# Designing a minibinder for an Actinoplanes antitoxin

A tyrosine projects from one of the target's helices, and several side chains of our 94-residue starting minibinder gather around it. The target is a type II toxin-antitoxin system prevent-host-death family antitoxin from Actinoplanes, possibly a single domain of it. Structures and effects on binding alike are computed from a model of the interface, not measured.

Target: MAKRVVIGIQELRLRIKWVVAQVTGGPAGDGTTEPGGKHVIFTRHGKAIGAFVPMDWYRAKAEQDGEPTDL

Starting binder: MKTTITDIVGKEVTKIFKEITGDDSEPKIVLVLKVIINGNSFVLFGNADEDDIEEIIKEILSMFKEAFENVEFSVVDEDNNKSIKKILEKFLLQ

A model of the two together, with the target as the first chain:
């Protein structure tokens, strides 16, 4: 079960290290270490314009479809 | 028969977008990009409801390059994303 973070694109720029750590895990840029595994949805003017998702989640979807998983 | 990774991954991302917006409209996923930062990888999806998707992608890639030393990109499903690949190649040469 993936947890989600929703963030505006202006705040994404200010917190980009923290945001990446939400997805991949590791140092958040503020001295903390994040577990990772979250999905991040970023918005512009209140509209979702994209997402970052963990590679493991993506590969699991690709295997479901029978596609190659060696990105 | 099911066709592409983009169709299935797009359905999951579409569900997430709908939950966030509370909107029935279908977002259109036009970009699936593998991003590698310091040896760690994740996937970036772009919703194509905006005429300015190219500028949004450039803005996000700029954020990564400003914050991290080692950033690599590759386009998932290159046959369906050739124009995006050209934009990324130009950006990476800077």
């Amino acid at each position: 079960m993936a947890k989600r973070v929703v963030i505006g694109i202006q705040e994404l720029r200010l917190r980009i290290k923290w945001v990446v750590a939400q997805v991949t895990g590791g140092p958040a840029g503020d001295g903390t270490t994040e577990p990772g595994g979250k999905h991040v949805i970023f918005t512009r003017h209140g509209k979702a314009i994209g997402a970052f998702v963990p590679m493991d989640w993506y590969r699991a979807k690709a295997e479901q479809d029978g596609e190659p998983t060696d990105l | 028969m099911k066709t592409t990774i983009t169709d299935i991954v797009g359905k999951e991302v579409t569900k997430i977008f709908k939950e966030i917006t509370g909107d029935d409209s279908e977002p259109k996923i036009v970009l699936v990009l593998k991003v590698i930062i310091n040896g760690n990888s994740f996937v970036l999806f772009g919703n194509a409801d905006e005429d300015d998707i190219e500028e949004i992608i450039k803005e996000i890639l700029s954020m990564f390059k400003e914050a991290f030393e080692n950033v690599e990109f590759s386009v998932v499903d290159e046959d369906n994303n050739k124009s995006i690949k050209k934009i990324l190649e130009k950006f990476l040469l800077q």

Each round edits the reference, the best binder so far, and the edits carry forward only if predicted binding is improved.

## Round 1: Lys34Ala + Phe45Gln

The binder's Lys34, in strand 1, touches target Met55 near the like-charged Arg59. Its Phe45, in strand 2, lies against target Val53, Trp57 and Tyr58. Predicted binding is reduced. Ala34 touches target Leu71 instead, while Gln45 keeps only a backbone hydrogen bond to target Ala51. A polar amide may suit this hydrophobic patch poorly, though either edit could be responsible.

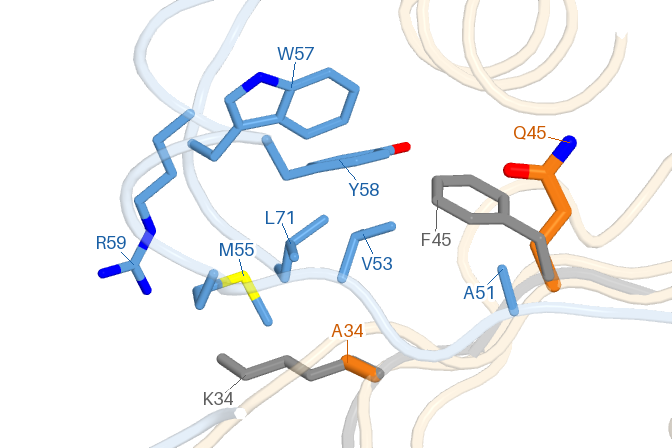
Phe45Gln and Lys34Ala near target Met55 and Tyr58, with old side chains gray, new ones orange and target residues blue. These views use one predicted model apiece and draw its polar contacts as dashes; the text follows the consensus of the predictions, so the two can differ.

## Round 2: Val43His + Glu59Ser

Binder Val43, in strand 2, contacts target Val53, Met55 and Tyr58, and Glu59, in helix 2, rests on target Ile9. Predicted binding is greatly reduced. His43 keeps its backbone bond to Val53 but no longer packs there, and Ser59 hydrogen-bonds to target Arg13. Histidine may be too bulky and polar here, although the serine could contribute.

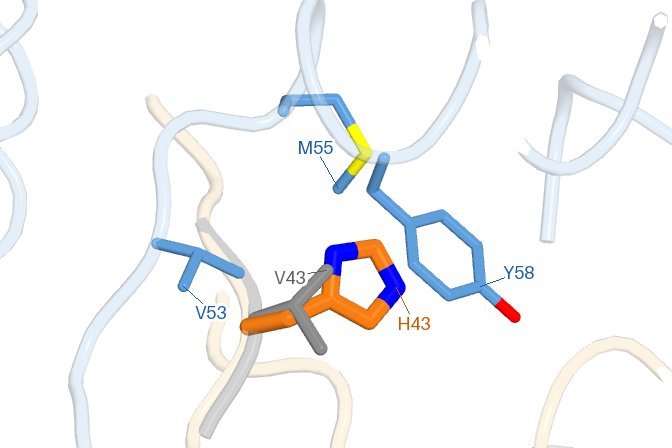
Val43His beside target Val53, Met55 and Tyr58.

## Round 3: Glu59Asp + Val76Ala

Binder Glu59 touches target Ile9, and the loop residue Val76 touches target Tyr58. The pair leaves predicted binding essentially unchanged. Asp59 forms a salt bridge with target Arg13 as binder Glu66 loses its own, perhaps an even trade. Ala76 meets target Leu71.

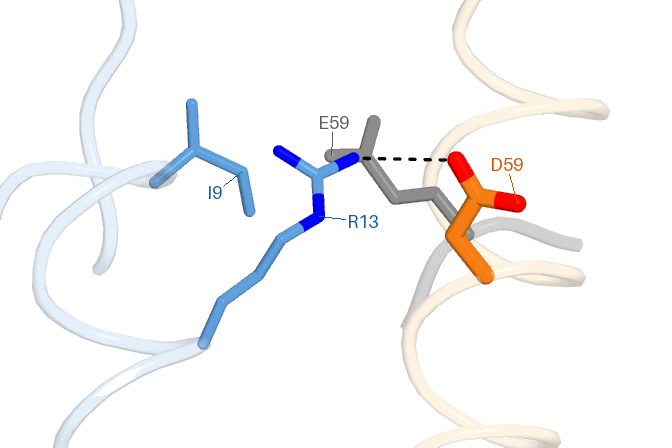
Glu59Asp with target Ile9 and Arg13.

## Round 4: Asp49Glu + Phe64Tyr

The binder's loop residue Asp49 has no lasting target contact, whereas Phe64, in helix 2, sits among target Ile16, Val20 and Phe52. These edits are expected to hurt badly. Glu49 pairs with target Lys47, and Tyr64 keeps the same neighbours. Burying a hydroxyl among hydrophobic groups is a plausible cost, but it is not tested alone.

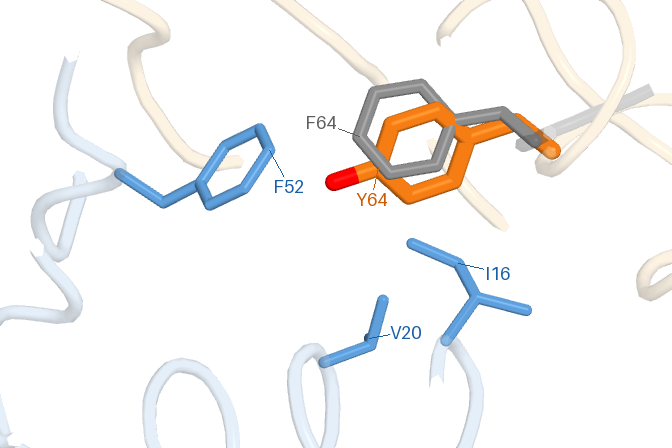
Phe64Tyr among target Ile16, Val20 and Phe52.

## Round 5: Val43Ala + Phe45Met

Both binder residues lie against target Val53 and Tyr58, with Val43 also reaching Met55 and Phe45 reaching Trp57. Predicted binding holds steady. Ala43 packs only against Tyr58, Met45 lets go of Trp57, and both backbone bonds survive. Smaller nonpolar side chains seem acceptable, so lost packing alone probably does not explain round 2.

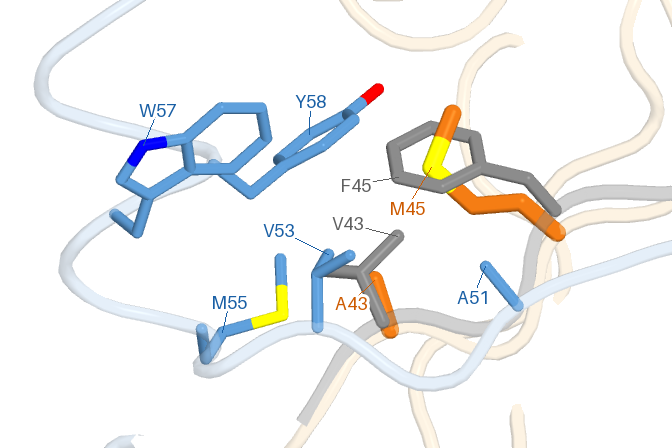
Phe45Met and Val43Ala facing target Val53, Trp57 and Tyr58.

## Round 6: Thr21Pro + Lys34Gln

Binder Thr21, in helix 1, touches target Ala48, while Lys34 lies by target Met55 and Arg59. There is no real change in predicted binding. Pro21 only grazes target Gly46, and Gln34 contacts target Met55 and Leu71. Removing the charge repulsion brings no evident gain in this pairing.

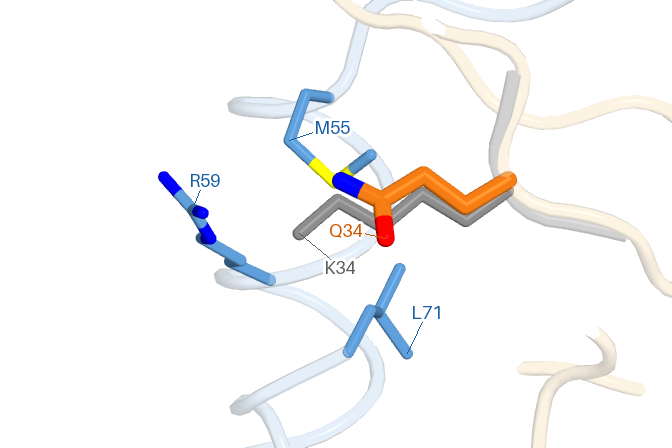
Lys34Gln near target Met55, Arg59 and Leu71.

## Round 7: Ile37Val + Glu66Asp

In strand 1, binder Ile37 touches target Val20; in helix 2, Glu66 forms a salt bridge with target Arg13. Predicted binding is unchanged. The shorter Asp66 still reaches Arg13, while Val37 loses its contact, which is probably a minor one.

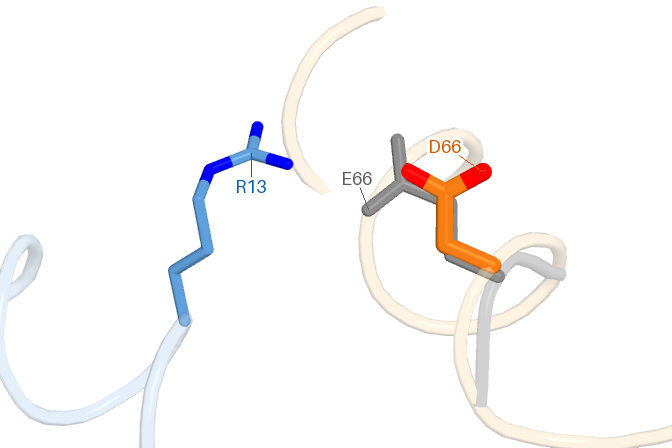
Glu66Asp beside target Arg13.

## Round 8: Ile8Lys + Ala67Trp

The binder's loop residue Ile8 touches target Asp65, and Ala67, in helix 2, touches target Lys17. The edits are expected neither to help nor to hurt. Lys8 lies against target Asp65 and Glu67 without a salt bridge, and Trp67 adds target Ile16. Packing lost elsewhere may offset these gains.

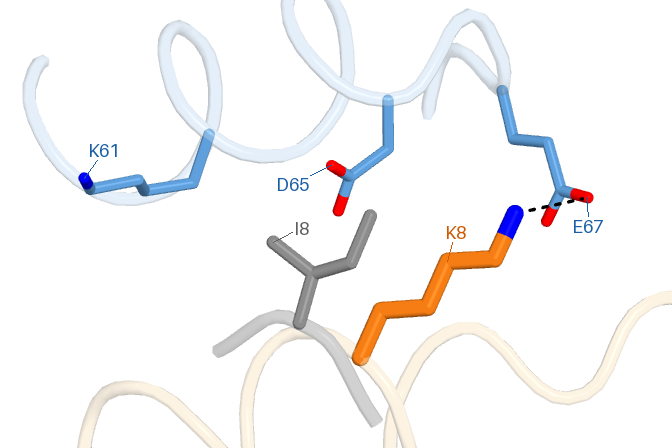
Ile8Lys near target Lys61, Asp65 and Glu67.

## Round 9: Phe42Ile + Phe45Gln

In strand 2, binder Phe42 contacts target Val20, Val23, Thr24 and Phe52, while Phe45 covers target Val53, Trp57 and Tyr58. This combination is expected to hurt. Ile42 retains only Val23 and Phe52, and Gln45 again makes no side-chain contact. Glutamine recurs from round 1, making it a suspect without clearing the isoleucine.

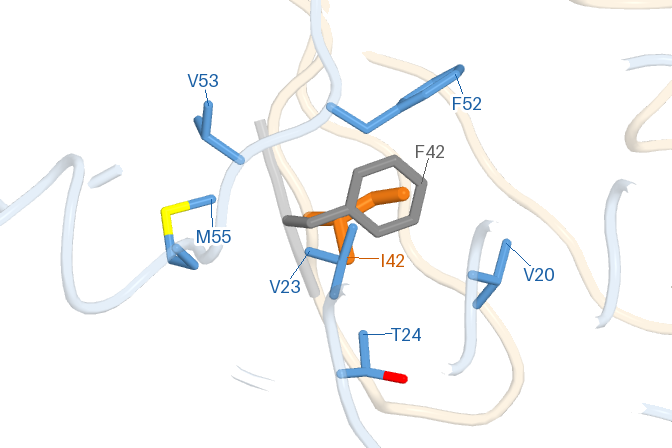
Phe42Ile among target Val20, Val23, Thr24 and Phe52.

## Round 10: Phe42Leu + Gly46Ile

Binder Phe42 has the same partners as before, and Gly46, further along strand 2, skims target Ile49 and Gly50. Predicted binding is improved, and this design becomes the reference. Leu42 keeps target Val23, Thr24 and Phe52, Ile46 remains in faint contact, and helix 1 gains packing against target Ile41 and Lys61. Leucine may fit better, or isoleucine may stiffen the strand; the pair cannot tell us which.

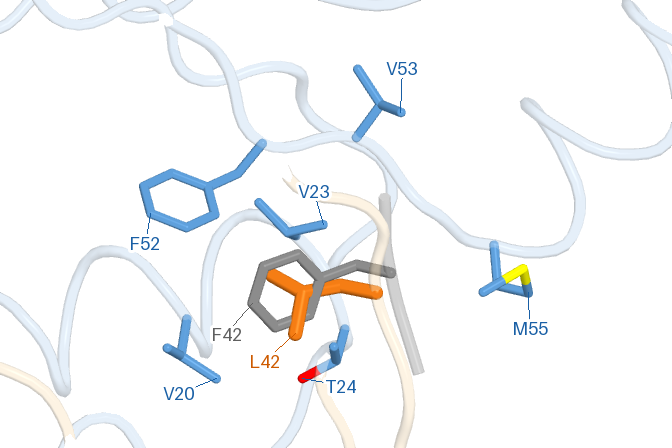
Phe42Leu beside target Val23, Thr24 and Phe52.

## Round 11: Glu19Asp + Ile37Pro

Binder Glu19, in helix 1, now has a salt bridge to target Lys61 and a hydrogen bond to target Arg4 involving the backbone. Ile37 touches target Val20. Predicted binding stays level, probably because these contacts all persist, although Asp19 sits near the like-charged target Asp65.

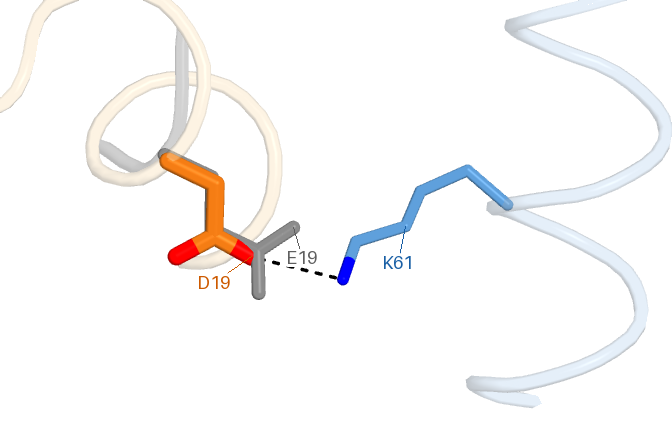
Glu19Asp with target Lys61.

## Round 12: Lys34Glu + Ser41Glu

Binder Lys34 remains by target Met55 and Arg59, and Ser41, in strand 2, brushes target Thr24 and Met55. Predicted binding is about the same. Both glutamates touch Met55, and Glu41 pairs with Arg59. Surface salt bridges often yield little because water competes for the charges, which may apply here.

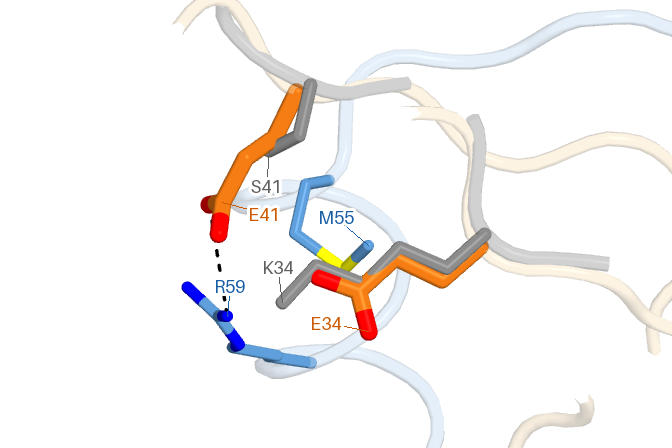
Lys34Glu and Ser41Glu near target Met55 and Arg59.

## Round 13: Phe45Gly + Phe68Glu

In this reference, binder Phe45 leans on target Tyr58, and the loop residue Phe68 on target Lys17 and Val20. The result is no appreciable change in predicted binding. Both side chains' contacts vanish, but the binder shifts, bringing its Ile5 and Ile8 onto Tyr58, which may compensate. Lost packing at position 45 is therefore an incomplete explanation for the glutamine rounds.

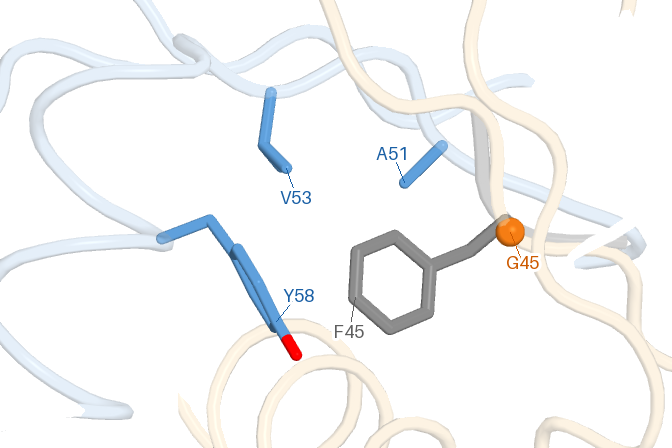
Phe45Gly beside target Ala51, Val53 and Tyr58.

## Round 14: Leu42Tyr + Phe45Tyr

Binder Leu42 touches target Val23, Thr24 and Phe52, and Phe45 touches target Tyr58. Predicted binding is effectively unchanged. Tyr42 adds target Val20, while Tyr45 keeps only its backbone bond. The binder shifts, which perhaps accommodates the hydroxyls.

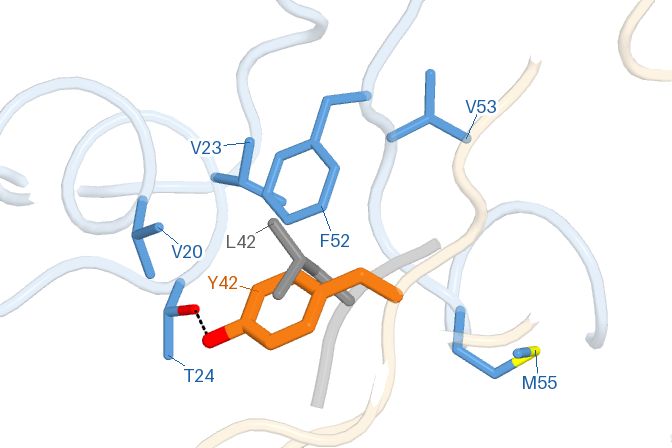
Leu42Tyr among target Val20, Val23, Thr24 and Phe52.

## Round 15: Ile16Tyr + Ile20Leu

In helix 1, binder Ile16 contacts target Trp57 and Lys61, and Ile20 contacts target Arg4, Val53 and Trp57. Little changes in predicted binding. Tyr16 meets target Arg4, His39 and Ile41, hydrogen-bonding to His39, and Leu20 moves to target Ile41 and Ala48. This helix appears to have comparable alternative resting places.

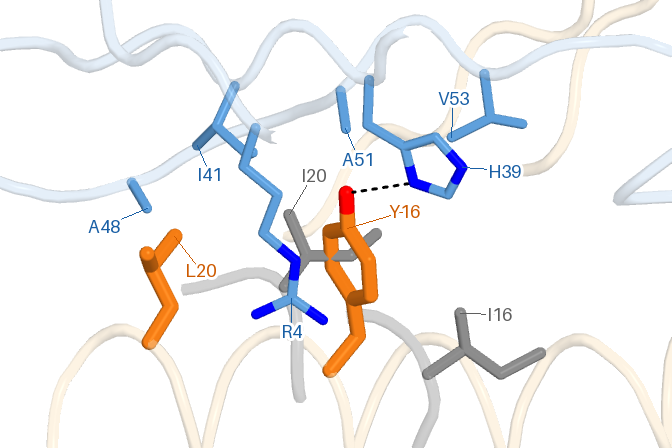
Ile16Tyr and Ile20Leu near target Arg4, His39 and Ile41, with the old binder overlaid on the new pose.

## Round 16: Lys34Ile + Phe68Tyr

Binder Lys34 touches target Met55 near Arg59, and Phe68 lies on target Lys17 and Val20. The pair is expected to help and becomes the reference. Both residues keep their packing partners, and the repulsion with Arg59 disappears. Glutamine and glutamate also removed it without a gain, so isoleucine's hydrophobicity or strand preference, or the tyrosine, may matter more.

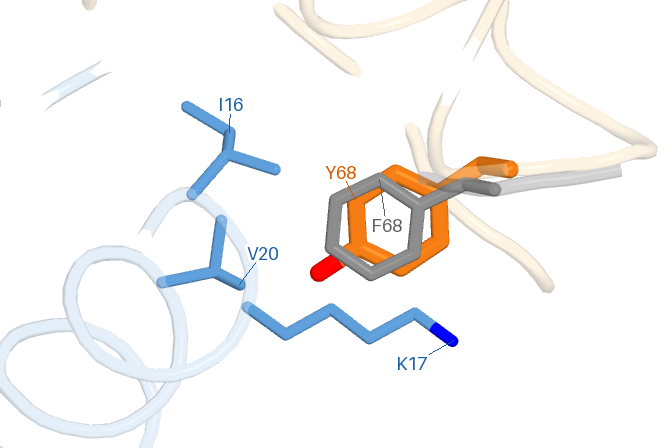
Phe68Tyr near target Ile16, Lys17 and Val20.

## Round 17: Ser41Pro + Ile56Asp

Binder Ser41 lightly touches target Thr24 and Met55, and Ile56, in helix 2, grazes target Arg44 and Ile49. Predicted binding is reduced. Pro41 rests on Met55 and Asp56 pairs with Arg44, but binder Lys15 loses its salt bridge to target Asp65, and Phe64 leaves target Val20. Proline may distort the strand, or aspartate may unsettle the helix.

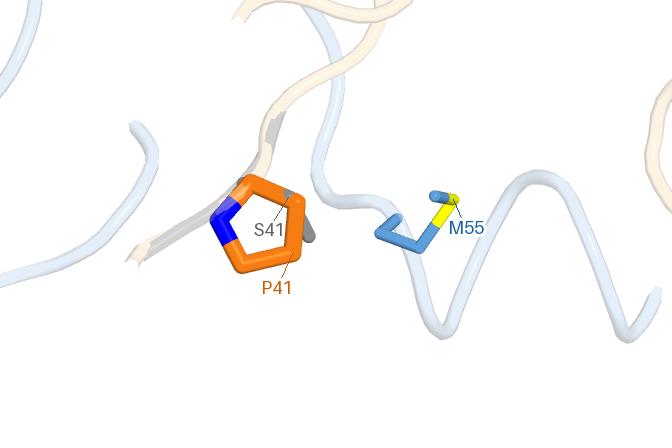
Ser41Pro beside target Met55.

## What this target wants from a binder

The best design is that of round 16, carrying Lys34Ile + Phe42Leu + Gly46Ile + Phe68Tyr. Its predicted binding is greatly improved over the start, and its interface is modelled with confidence.

Final binder: MKTTITDIVGKEVTKIFKEITGDDSEPKIVLVLIVIINGNSLVLFINADEDDIEEIIKEILSMFKEAYENVEFSVVDEDNNKSIKKILEKFLLQ

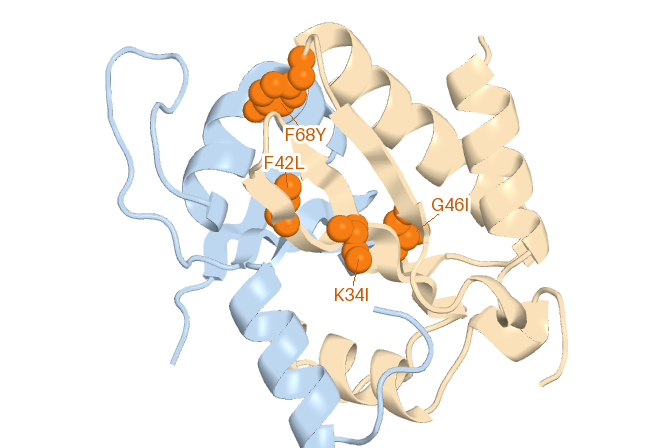
The final complex, with the target pale blue, the binder pale orange and side chains that differ from the start as orange spheres.

The predictions favor a binder strand that extends the target's sheet, with backbone bonds from binder positions 43, 45 and 47 to target Val53, Ala51 and Ile49. Position 43 suits a small nonpolar residue, while 45 is more permissive. Binder Leu42, Leu44 and Phe64 supply hydrophobic cover for target Phe52, and Ile60 and Met63 continue it over target Phe42, Ile9 and Leu12.

At the edges, the favored design places Ile34 against target Met55, Tyr68 against target Lys17 and Val20, and acidic residues at 19, 59 and 66 facing target Lys61, Arg44 and Arg13. Leu42 with Ile46, and Ile34 with Tyr68, are supported only as pairs.

The predictions argue for avoiding binder His43, Gln45, Tyr64 and Pro41 with Asp56, though each is tested only alongside another edit. New salt bridges never accompany a predicted gain in these rounds, so strand pairing and well-fitted hydrophobic side chains deserve priority.